Minibinder variants against a Janthinobacterium HPt domain-containing protein

Target sequence: MQAYRHIDPAVLFQATGHDLEMFRALSQTYLDTAPAMFARVEQAVHSGATQAIVHGCHTLRGTVALLGASALVARLAELEQLVRHQGVAAPDWLAETAALLGAVEQEVCRSMLDYTGAQA

Starting binder sequence: SIHERLLDRLRRLRARAEGDERDLYSKAIKDVELAGSEDDKLIQALLVFVGIFPEDDPELREIVREMEAQ

A model of the two together, with the target as the first chain:
């Protein structure tokens, strides 16, 4: 079994009280909603809407923290602070964050198979 | 029950929501129904996954506090 590089599925599993059905349902909810959450951040960055960037980063950070995605949590916190203090996003931030989100998504998909496949 | 109060508040918030936000509330409602739980940590996880923060709505905040106090 490969280690997880971008998430820690035990964090979410513990939060469910070790309920595999709930773990799968929450993991699927993440997969269904996270793209739209990030798209809102992207739109806010492109339009320069500072408050919407801060809100979107805060929202997404809470979500990915429950996946144990520490690096992505830190990246979202850094952007939120940068935008609060300087009013601008770094030029490469969107592309780098999208890559991390893609990696997180792949590992969430794998974790669902790893956890629910072992239940049989 | 506190569980029913949570569902009732989420449904009222959904009724006021527009566009994509309605879908987020619908997902939260389905996950809360599936959980059938009043565990405050699990409920907060379910809500946060779709961008619903109890601290932003006084009624949700009170419901979660009551769950924690159990």

All structures and binding effects here were computed rather than measured, so each is a prediction.

When E21D, L34A and F53Y were applied to the starting binder, binding was predicted to weaken. Binder L34 had rested on target M22, loop residue F53 had lain against target H58 and T59, and E21 had grazed target R40. The design could not be placed reliably, leaving the responsible mutation unclear. The start remained the baseline.

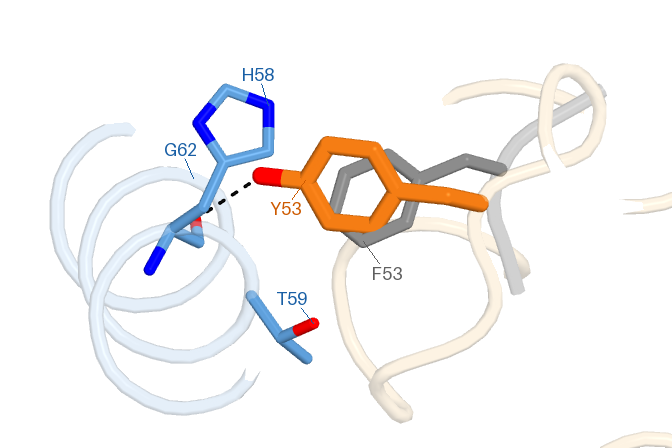
F53Y beside target H58, T59 and G62, with the old side chain gray, the new one orange and target residues blue. Each close-up shows one of several predicted models, with close polar atoms joined by dashes; the discussion ignores those that don't recur across predictions.

For the L34W and V48T design, predicted affinity fell. Binder V48, in helix 3, had packed against target G62 and L66. No dependable pose emerged, but threonine may have been too polar there, or tryptophan too bulky beside target M22.

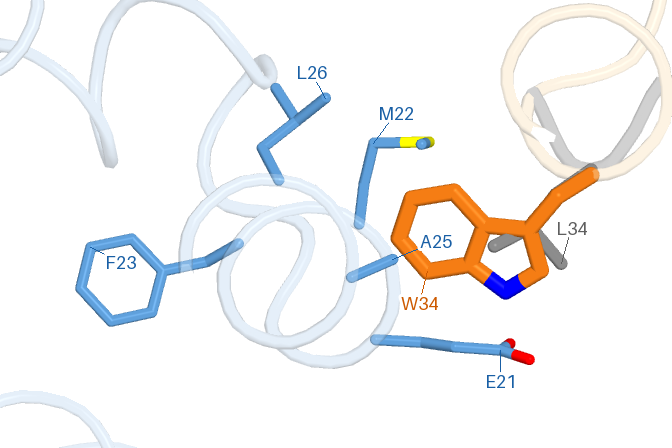
L34W laid onto the baseline pose, near target E21, M22, A25 and L26.

Following D31A and A45Y, the target was expected to be bound far worse than by the baseline. Alanine removed the binder carboxylate at a position that had hydrogen-bonded to target T29, while tyrosine put a large ring where a methyl group had met target L66. Either could have hurt, though the modeled complex was too uncertain to tell.

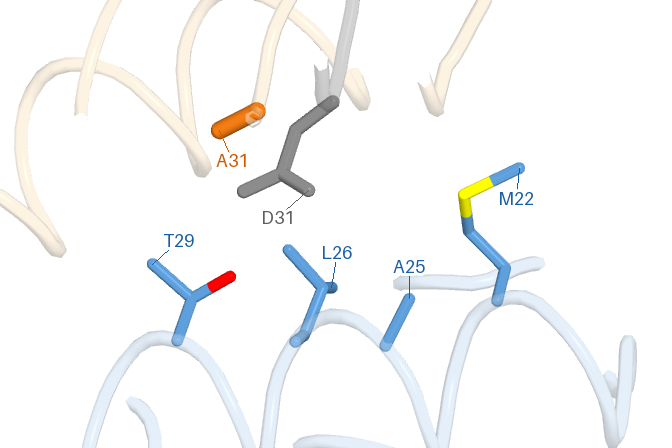
D31A with target M22, A25, L26 and T29.

With L42V and F49L applied, modeled binding weakened. Binder F49 had sat among target L12, L26, T63, L66 and L67, whereas L42 had only brushed the target. The design had no reliable placement, but leucine may have filled that largely hydrophobic patch less well than the ring.

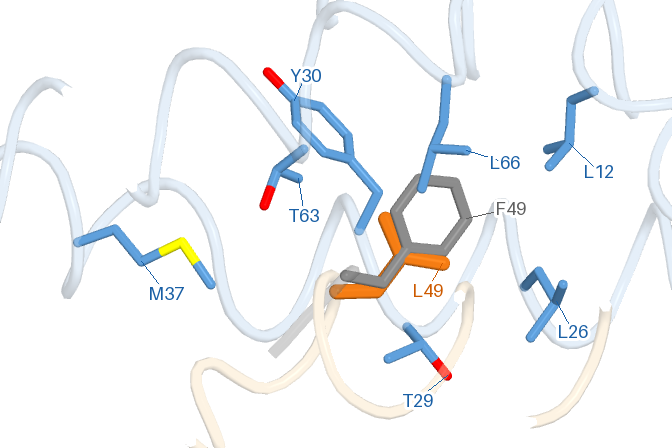
F49L among target L12, L26, Y30, T63 and L66.

For A45R with F49S, predicted affinity dropped far below the baseline, and no trustworthy pose was found. Both binder positions had touched target L66, so a charge and a small hydroxyl probably made poor partners for this leucine-rich surface.

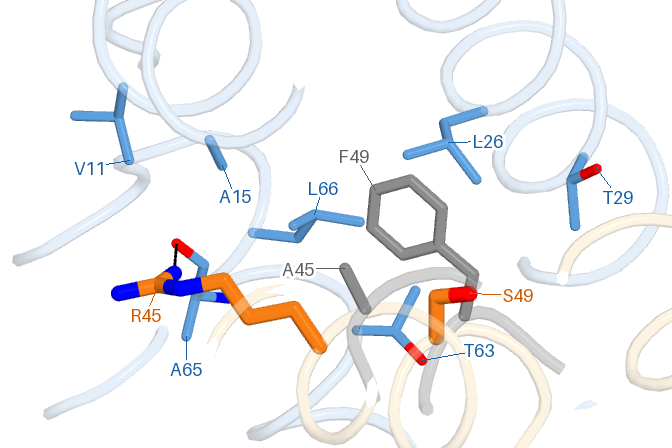
F49S and A45R with target A15, L26, T63 and L66.

Following E21L and V50S, binding was expected to be far worse. Binder E21 had only skimmed target R40, and V50 had lightly touched target T29, T33 and M37. Those marginal contacts did not explain so large a loss, and the new arrangement was unresolved.

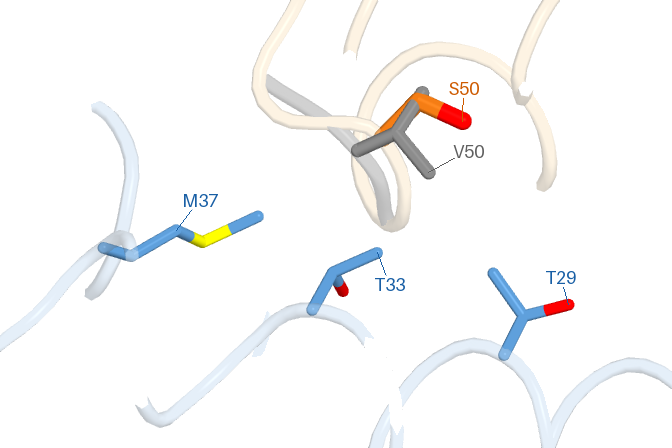
V50S near target T29, T33 and M37.

When A45L and F49I were applied, predicted binding stayed about the same, and neither was kept. Binder L45 reached target A15, T16 and L26 as well as L66. Binder I49 held target L26 and L66 and gained T29 and Y30, but lost L12, T63, L67 and the backbone hydrogen bond to T33. Binder D31, L34 and V48 also lost packing, so gains and losses may have canceled.

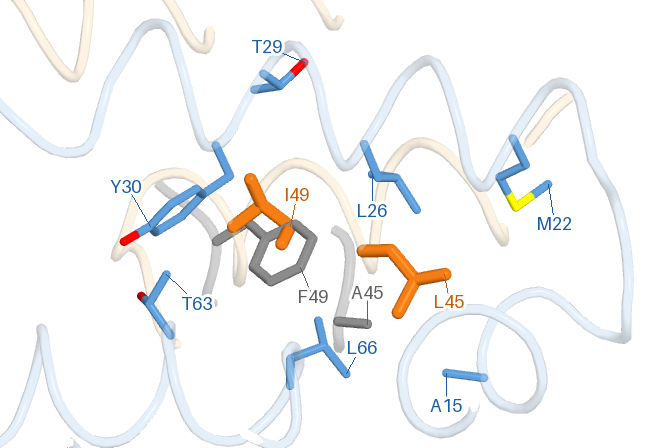
F49I and A45L with target A15, L26, T29, Y30 and L66.

For the L46I, V48A and F49M design, predicted affinity rose sharply, making it the new baseline. Binder I46 added target M22 to its contact with L26. Binder A48 gave up packing on target G62 and L66 but kept its backbone hydrogen bond to T63. Binder M49 lay against target L12, L26, Y30 and L66, retaining the backbone bond to T33. A flexible methionine beside a smaller neighbor may have seated helix 3 better, though no mutation could be credited alone.

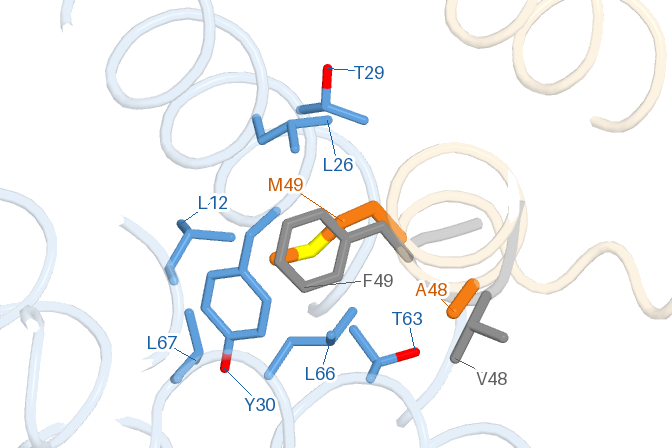
F49M and V48A among target L12, L26, Y30, T63 and L66.

Following L42F and A48I, the target was expected to be bound far worse than by this baseline. Binder F42 added target T16 to its M22 contact, and binder I48 pressed against target G62, T63 and L66. Binder M49 gained target L67, but both it and binder D31 lost target L26, and binder A45 lost target L66. The added bulk seemed to win local contacts at the expense of the overall fit.

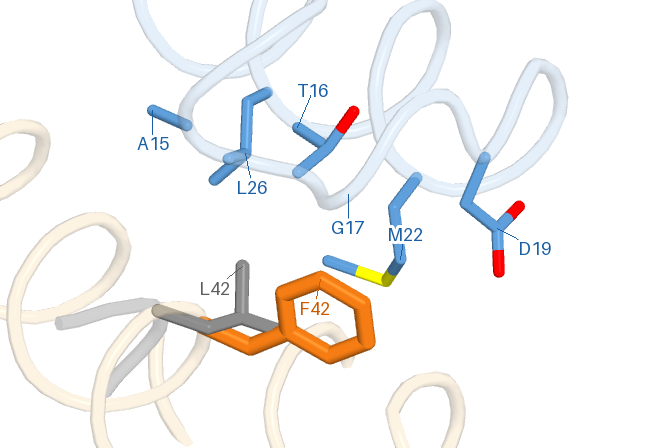
L42F beside target A15, T16, M22 and L26.

With L24F and K41V applied, modeled binding strengthened, and both were carried forward. In binder helix 2, L24 had met only target T33, whereas F24 also covered A36 and M37. Binder K41 had lacked a steady partner, while V41 met target A15, and binder M49 gained target T29. Extra nonpolar packing at either mutated site could have accounted for the gain.

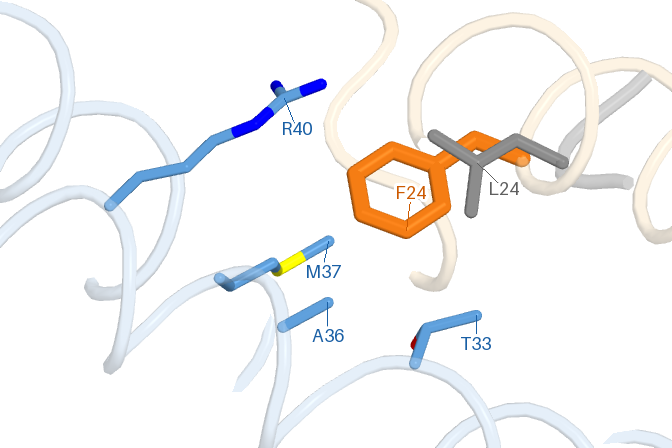
L24F with target T33, A36, M37 and R40.

For D20E, F24M and F53D together, predicted affinity stayed about level, and the baseline stood. Binder E20 grazed target A36 and R40, as aspartate had. Binder M24 made no stable contact, and D53 only brushed target H58, where the ring had packed on H58 and T59. The contacts did not explain why these losses were tolerated.

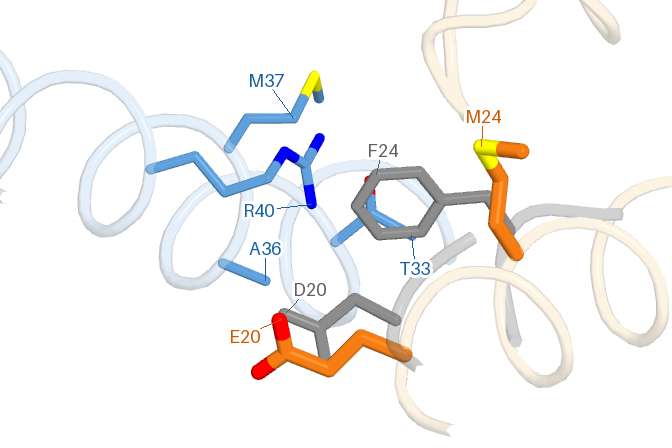
F24M and D20E near target T33, A36, M37 and R40.

Following D40A and V50A, the target was expected to be bound better, and this design became the baseline. Binder position 40 had no steady contact before or after, while A50 still skimmed target T29 and T33 but no longer M37. Elsewhere, binder D56 gained a hydrogen bond to target H55, binder M49 traded target L12 for T63, and binder A45 lost its packing on target L66. Any benefit was probably indirect, perhaps a small shift in seating.

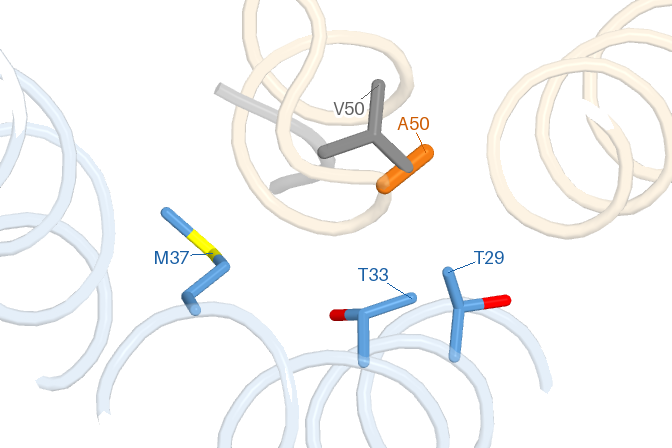
V50A beside target T29, T33 and M37.

When D20K and A45L were applied, binding was predicted to weaken. Binder K20 loosened the packing on target A36. Binder L45 settled against target L12, A15, L26 and L66, and binder K27 gained a salt bridge to target D32. However, binder F24, V41 and L42 lost target M37, A15 and T16, respectively. As in the earlier A45L design, leucine's added reach came with losses elsewhere, suggesting that it displaced its neighbors.

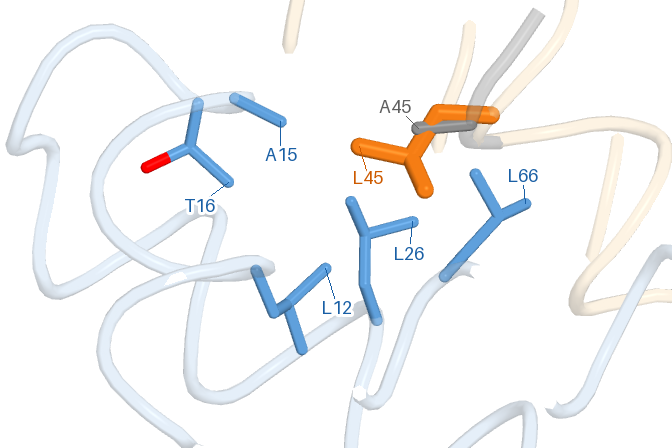
A45L among target L12, A15, T16, L26 and L66.

For the M49I and G51L design, predicted affinity fell steeply. Binder M49 had spanned target L26, T29, Y30, T63, L66 and L67, and loop residue G51 had just reached target M37. Without a credible pose, the cause stayed uncertain: branched isoleucine may have fitted less well, or the loop may have needed glycine's flexibility.

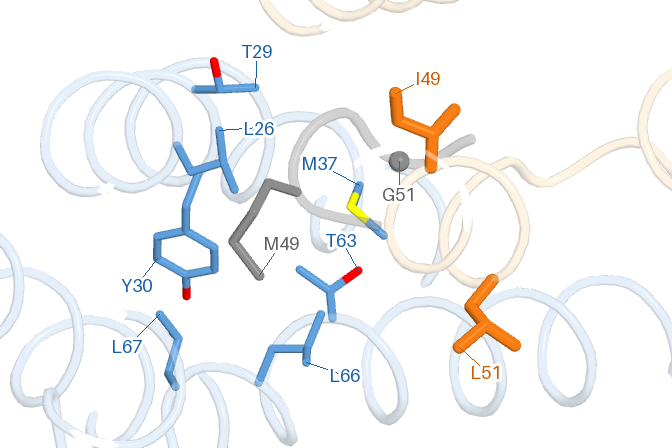
M49I and G51L laid onto the baseline pose, with target L26, Y30, M37, T63 and L66.

Following K27N, M49V and A50N, binding was expected to be far worse than the baseline's. Binder V49 kept target T29, Y30 and the backbone bond to T33, but lost L26, T63, L66 and L67, probably because it was too short. Binder N27 lost lysine's packing on target T29 and D32, while N50 in the binder remained marginal. Binder F53 gained target G62, but binder D56 lost its bond to target H55.

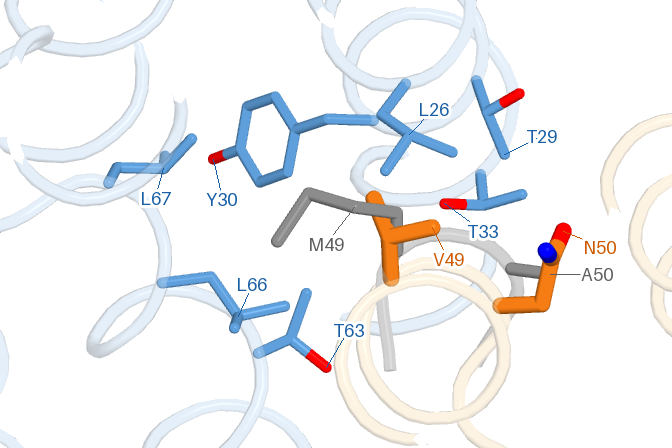
M49V and A50N with target L26, T29, Y30, T33 and L66.

With D20Y and E21D applied, predicted binding was essentially unchanged, and neither was kept. Binder Y20 rested on target A36 as aspartate had, and binder D21 formed a salt bridge with target R40, which glutamate had only grazed. Competition from water may have left that charge pair with little net value.

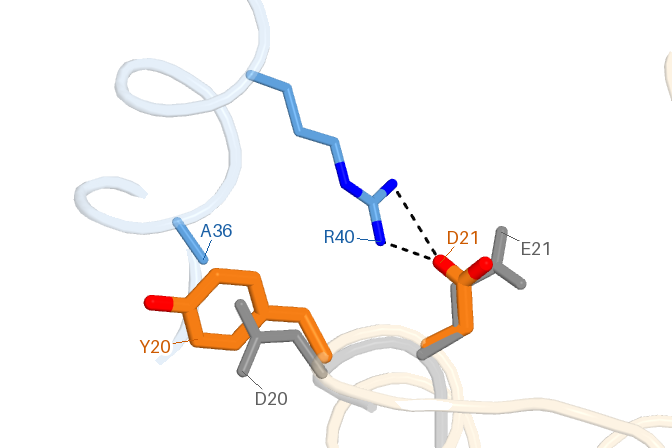
D20Y and E21D beside target A36 and R40.

The best design overall carried L24F, D40A, K41V, L46I, V48A, F49M and V50A. It was predicted to bind far better than the start, with a confidently modeled interface.

Its sequence: SIHERLLDRLRRLRARAEGDERDFYSKAIKDVELAGSEDAVLIQAILAMAGIFPEDDPELREIVREMEAQ

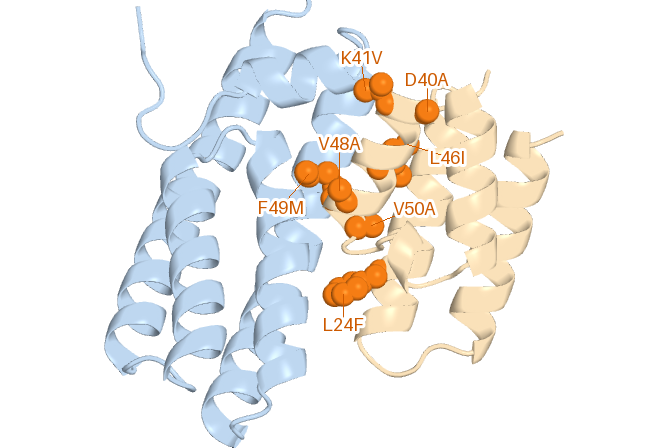
The final complex, with the target pale blue, the binder pale orange and side chains that differ from the start as orange spheres.

The predictions favored a long, flexible, nonpolar side chain at binder position 49, where methionine reached target L26, T29, Y30, T63, L66 and L67. Around it in helix 3, they favored alanines at 45, 48 and 50, isoleucine at 46 against target M22 and L26, and valine at 41 against target A15, with backbone hydrogen bonds from 48 and 49 to target T63 and T33.

In helix 2, the preferred binder placed F24 over target T33, A36, M37 and R40, K27 against target T29 and D32, and L34 and A35 on target M22, while its D31 hydrogen-bonded to target T29. In the binder loop, F53 met target M37 and T59, and D56 bonded to target H55, although the rings at 24 and 53 appeared replaceable in one design. The predictions disfavored designs with a short or polar residue at 49, a polar one at 50, tyrosine or arginine at 45, or added bulk at 42 and 48 together. Because mutations always came in groups, these preferences remained inferences from combinations.